Interviewer: The starting design is a nanobody against the UPF0102 protein TOL_0841, from Gammaproteobacteria.

Target: MWIPRNKAKSSASKGKTGDSSHRAAGERRELDAEEWLIQRGFVPITRNYRTRGGEIDLIMRDADTLVFVEVRYRKTTEHGTGAETITYHKQQRLRRAALHYLQKHFGSREPPCRFDVMSGTGDPVIFEWISNAF

Starting nanobody: QLQLVESGGGLVQAGGSMRLSCAASGTIDNYAMGWHRQAPGKQRELVARIYKKYTHYDDSVKGRFTISRDNTKNTVYLQMNSLKVEDTAVYYCAALPPDPSDDGGDLHTYWGQGTQVTVSS

In silico complex, binder last:
Amino acid sequence: MWIPRNKAKSSASKGKTGDSSHRAAGERRELDAEEWLIQRGFVPITRNYRTRGGEIDLIMRDADTLVFVEVRYRKTTEHGTGAETITYHKQQRLRRAALHYLQKHFGSREPPCRFDVMSGTGDPVIFEWISNAF
Amino acid sequence: QLQLVESGGGLVQAGGSMRLSCAASGTIDNYAMGWHRQAPGKQRELVARIYKKYTHYDDSVKGRFTISRDNTKNTVYLQMNSLKVEDTAVYYCAALPPDPSDDGGDLHTYWGQGTQVTVSS
């Protein structure tokens, strides 16, 4: 389950046609979002934390606060921005993965934490950062 | 238990330069290291942070201050140029714990005791 070297779990070499292209593009956008946040003082912890019940795109710290980040991307804004609310089902999957992470790394400790959304649009990407999105 | 000791503070005239050092009692290779400052009656604020190849600066110091690190000496530096009276503060070194991908990771921030920087007009 746990990978100590924090390498991405997604494998472009294992995807079907189209799947590996979408995975590589998604991973690029996650790296772009990570860099955007680092430039604003965040410290990265891990990417693509996966559990049976969900996945977290980025786990970062903002000073003493643990921040779980969902990265979303749309090529254009014609059909709405990435600022849309995360569905309840997706929120629950993110919460389950975050609880798994907290249990594994902090046990009975409860560090301050929150969920943020990074909504990207266009090429080159423009991000909207939504702190404490849910 | 990581210990941090700041040095290099003192009195300097506006427009001048000063270099602060922060010596760590152990390896800082994987830590995010930072400088914060606290002026009298104000809250402590982030000045600069360095993590691997990445640096971040508060807008008030961009272009004037440079954070750097020497991991072989477990030391972090803050080069402060073009100093202004409003830069007067106690400057604190901070170390943010390693990547918690190892079991038992810790988000506790380690602080030094601070060094006074006073910029006179």

How does it sit on the target?

Designer: Its CDR2 loop lies against target residues Ile38 to Pro44, while CDR3 reaches the target's Ile45, Arg61, Asp64, Leu66, Phe106 and Arg109. Numbering is sequential along each chain, with no antibody scheme. The structures, and each change's effect on binding, are computed rather than measured.

Interviewer: What does the substitution S101D do in CDR3?

Designer: Ser101 only grazes the target's His105. With aspartate, predicted affinity is lower than for the starting design, our baseline. The mutant has no reliable placement, and so faint an original contact doesn't explain why.

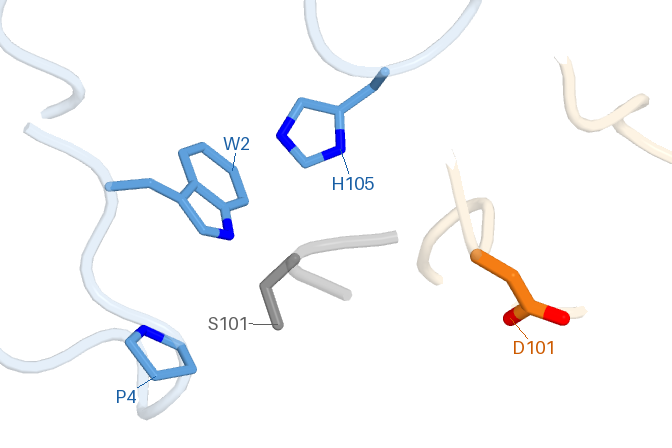
S101D is overlaid on the baseline near target Trp2, Pro4 and His105, with the old side chain gray, the new one orange and target residues blue. Only one of the repeated predictions is pictured each time, with dashes for its possible hydrogen bonds; the text follows the consensus of the predictions, so the two can differ.

Interviewer: And P100D, next door?

Designer: Pro100 rests against the target's Ile45. The mutant is less likely to bind, by the model, and its position is uncertain. A charged group probably makes a poor partner for that hydrocarbon side chain.

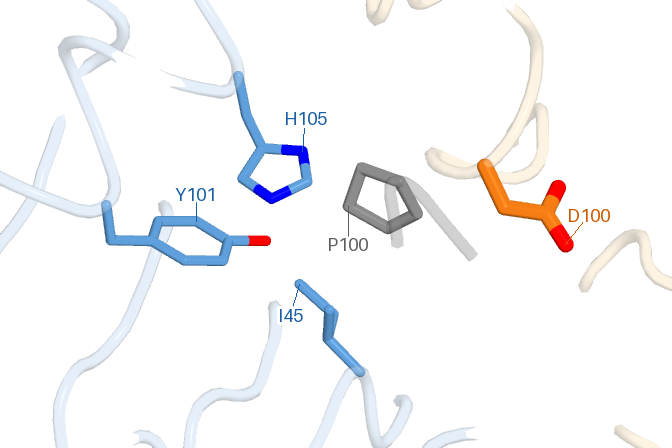
P100D is overlaid on the baseline beside target Ile45, Tyr101 and His105.

Interviewer: What about R49A, in CDR2?

Designer: Arg49 hydrogen-bonds to the backbone of the target's Gly41. Alanine lowers predicted affinity, and no dependable complex emerges. A methyl group cannot supply that bond, which may help anchor the loop.

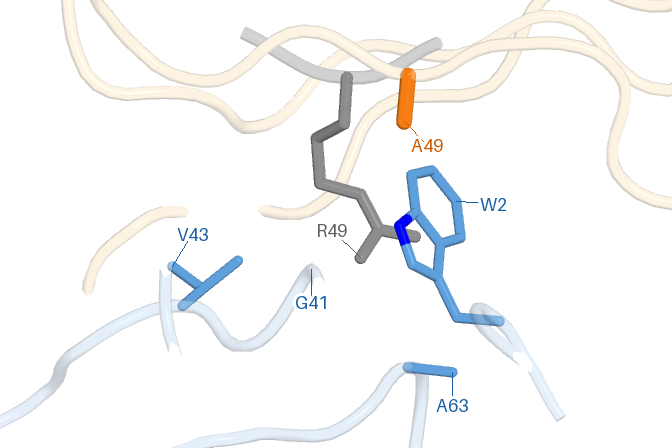
R49A is shown with target Trp2, Gly41, Val43 and Ala63.

Interviewer: How does L107R fare?

Designer: Leu107, in CDR3, nestles against the target's Arg61, Leu66 and Phe106. The model rates this mutant less likely to bind and cannot place it with confidence. Arginine presumably spoils the nonpolar packing and brings a like charge close to Arg61.

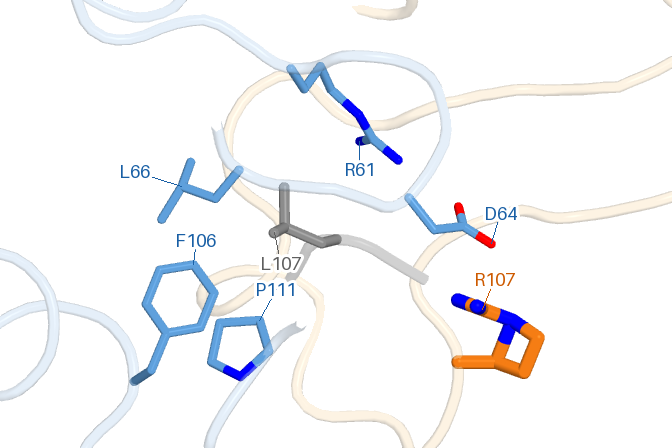
L107R is overlaid on the baseline among target Arg61, Leu66 and Phe106.

Interviewer: What happens with P100Y?

Designer: Tyrosine replaces the proline that touches target Ile45. Predicted affinity is lower, with no trustworthy arrangement to inspect. Since both aspartate and tyrosine lose here, proline's compact shape or its restraint on the backbone may be what matters.

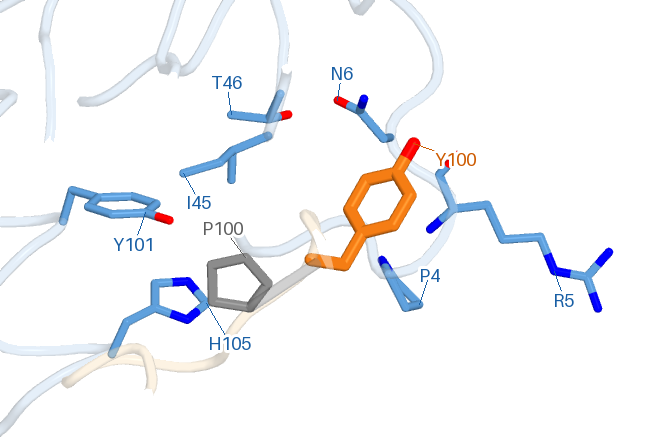
P100Y is overlaid on the baseline near target Ile45, Thr46, Tyr101 and His105.

Interviewer: And Y54R?

Designer: Tyr54, in CDR2, leans on Ile38 in a target helix. Binding becomes less likely, by the model, and the new contacts are unclear. A broad ring plausibly covers isoleucine better than a flexible, charged chain does.

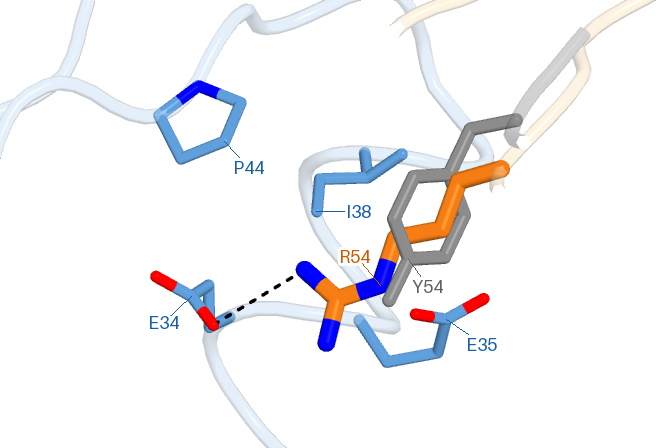
Y54R is shown with target Glu34, Glu35, Ile38 and Pro44.

Interviewer: What does H56W do?

Designer: His56, also in CDR2, hydrogen-bonds to the backbone of target Gln39 and lies against Arg40 and Gly41. Tryptophan gives lower predicted affinity and no convincing fit. Its rigid double ring may be too bulky where the target's helix gives way to a loop.

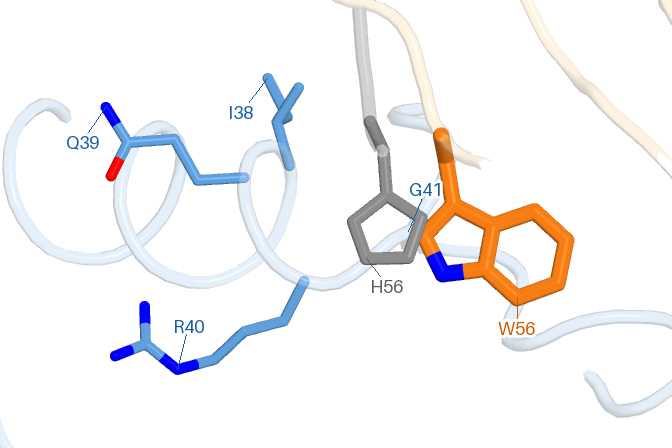
H56W is shown beside target Ile38, Gln39, Arg40 and Gly41.

Interviewer: And H56D, at the same position?

Designer: This swaps the histidine touching target Gln39, Arg40 and Gly41 for a small acid. By the model, the mutant is less likely to bind. Its placement is unresolved, but a carboxylate could sit badly near backbone carbonyl oxygens, even with an arginine nearby.

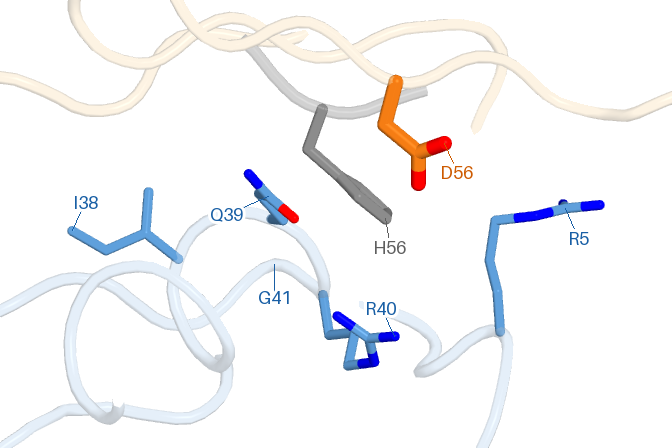
H56D is shown with target Gln39, Arg40 and Gly41.

Interviewer: How about Y51L?

Designer: Tyr51, in CDR2, covers Val43 and Pro44 on a target strand. Predicted affinity falls with leucine, and the complex is too uncertain to read. Hydrophobicity alone seems insufficient, so the flat ring's shape and reach may count.

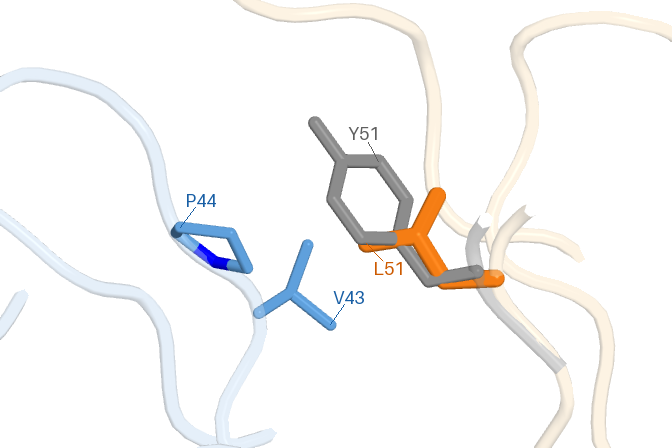
Y51L is shown against target Val43 and Pro44.

Interviewer: What comes of G105D?

Designer: The nanobody's Gly105, in CDR3, brushes the target's His105, Phe106 and Arg109. The mutant comes out less likely to bind in the model, so the starting design remains the baseline. There is no clear geometry to examine, though the loop may need glycine's small size or backbone freedom.

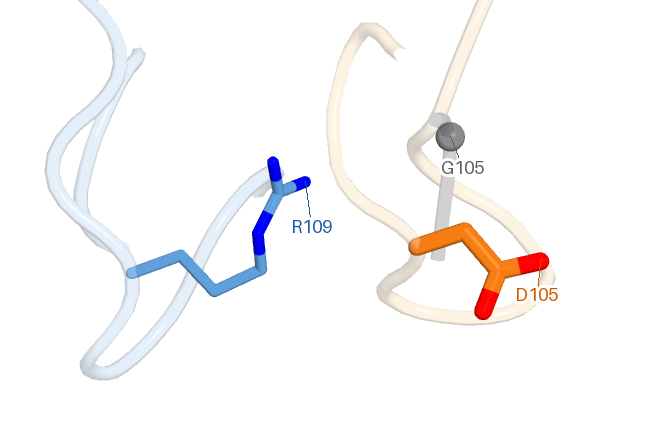
G105D is overlaid on the baseline near target Arg109.

Interviewer: What about H56M?

Designer: Methionine replaces the histidine that bonds to target Gln39 and touches Arg40 and Gly41. Predicted affinity is higher, and this mutant becomes the baseline. Met56 lies against Gly41 without the hydrogen bond, while the nanobody's Arg49 gains contact with target Val43. A flexible, uncharged chain probably adapts to this surface better than histidine, tryptophan or aspartate.

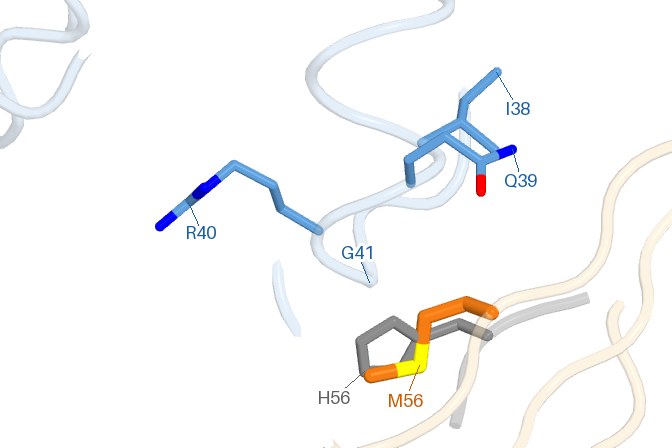
H56M is shown with target Ile38, Gln39, Arg40 and Gly41.

Interviewer: And P97T on that baseline?

Designer: Pro97, in CDR3, hydrogen-bonds through its backbone to target Arg61. The model finds the mutant more likely to bind, so P97T is carried forward with H56M.

Thr97 keeps that bond. The backbones of nanobody Gly105 and His108 gain hydrogen bonds to target Arg109 and Arg61 respectively, and nanobody Leu46 meets target Gly41. Meanwhile Tyr54 loses a contact with target Glu35, and Asp106 loses its salt bridge to target Arg109. Removing proline's constraint may let the loop settle differently.

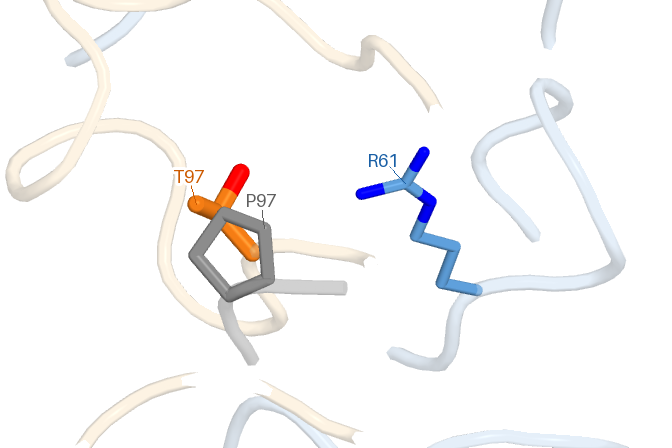
P97T is shown beside target Arg61.

Interviewer: How does P100D behave in this background?

Designer: Pro100 now touches both Ile45 and Phe106 on the target. Predicted affinity is far lower with aspartate, so proline stays. No credible bound arrangement appears, and the likely cost is putting a charge against nonpolar side chains while loosening the loop.

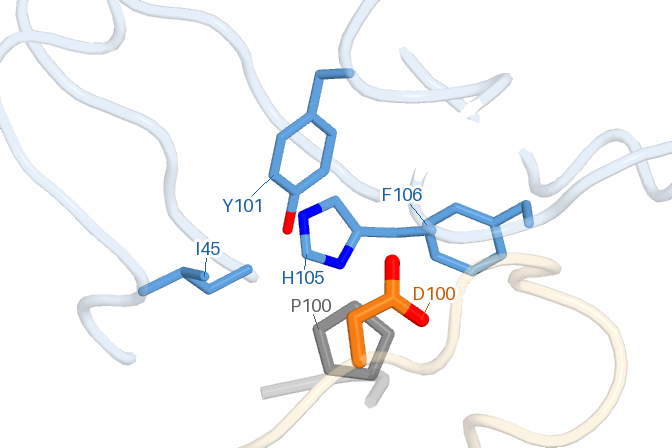
P100D is overlaid on the baseline among target Ile45, Tyr101, His105 and Phe106.

Interviewer: What does M56Y do?

Designer: Met56 sits against target Gln39 and Gly41 in the current baseline. Tyrosine makes binding less likely, by the model, and is not kept. The ring touches target Arg40 and Gly41, but nanobody Leu46 parts from Gly41, Tyr51 leaves target Val43, and Thr55 loses its backbone hydrogen bond to target Gln39. A rigid ring may push its neighbors out of place, which would fit methionine also outranking histidine and tryptophan.

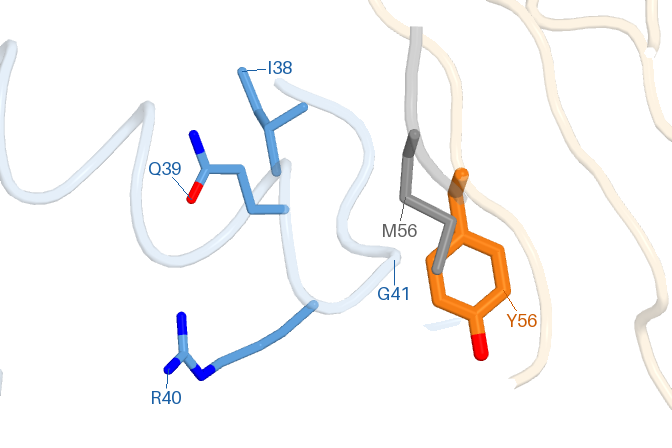
M56Y is shown with target Ile38, Gln39, Arg40 and Gly41.

Interviewer: And D106G?

Designer: Asp106, in CDR3, now only skims the target's Phe106. Glycine raises predicted affinity and joins the baseline. It makes just glancing contact with target Phe106 and Arg109. Elsewhere, nanobody Pro100 gains contact with target His105, and Gly104 loses a backbone hydrogen bond to target Arg109. That trade doesn't clearly explain the gain, though shedding a charge with no salt bridge and freeing the backbone could both help.

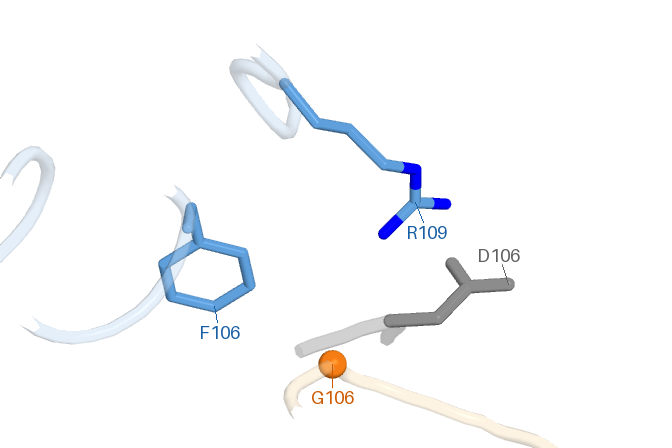
D106G is shown near target Phe106 and Arg109.

Interviewer: Which design ranks highest overall?

Designer: The one carrying H56M+P97T+D106G. By the model it is far more likely to bind than the start, although confidence in its predicted interface is only moderate.

Its sequence: QLQLVESGGGLVQAGGSMRLSCAASGTIDNYAMGWHRQAPGKQRELVARIYKKYTMYDDSVKGRFTISRDNTKNTVYLQMNSLKVEDTAVYYCAALTPDPSDDGGGLHTYWGQGTQVTVSS

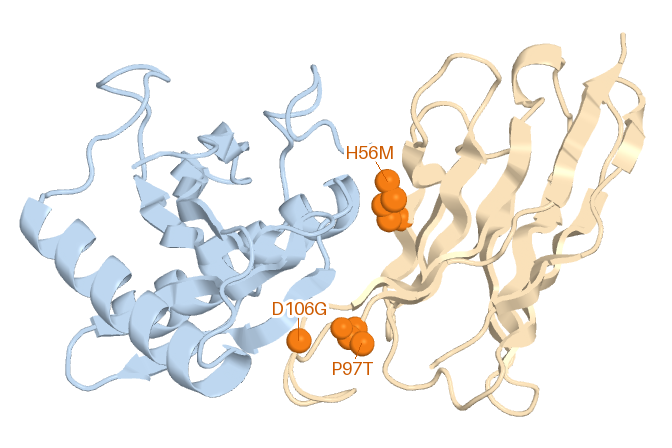
The whole final complex is shown with the target pale blue, the nanobody pale orange and H56M+P97T+D106G as orange spheres.

Interviewer: So what does this target want from a binder?

Designer: The predictions favor close packing supported by hydrogen bonds, many involving backbone atoms. In CDR2, that means Arg49 reaching the backbone of target Gly41, an aromatic Tyr51 over target Val43 and Pro44, and Tyr54 against target Ile38. Each of those is compared with only one alternative. Position 56 does best with flexible, uncharged methionine against target Gln39 and Gly41, and less well with a ring or an acid.

In CDR3, they favor compact Pro100 against the target's His105 and Phe106, and hydrophobic Leu107 among its Arg61, Leu66 and Phe106. Target Arg61 is a hub, held by hydrogen bonds from the backbones of nanobody Thr97 and His108 and from Thr109, which also bonds to target Asp64. The loop seems to benefit from freedom in particular places, with threonine over proline at 97 and glycine at 105 and 106.

They disfavor aspartate at nanobody positions 100, 101 and 105, tyrosine at 100, and arginine in place of the packing residues at 54 and 107. Although the target presents arginines here, every added acid lowers predicted affinity, so shape and backbone fit look like better guides than charge matching.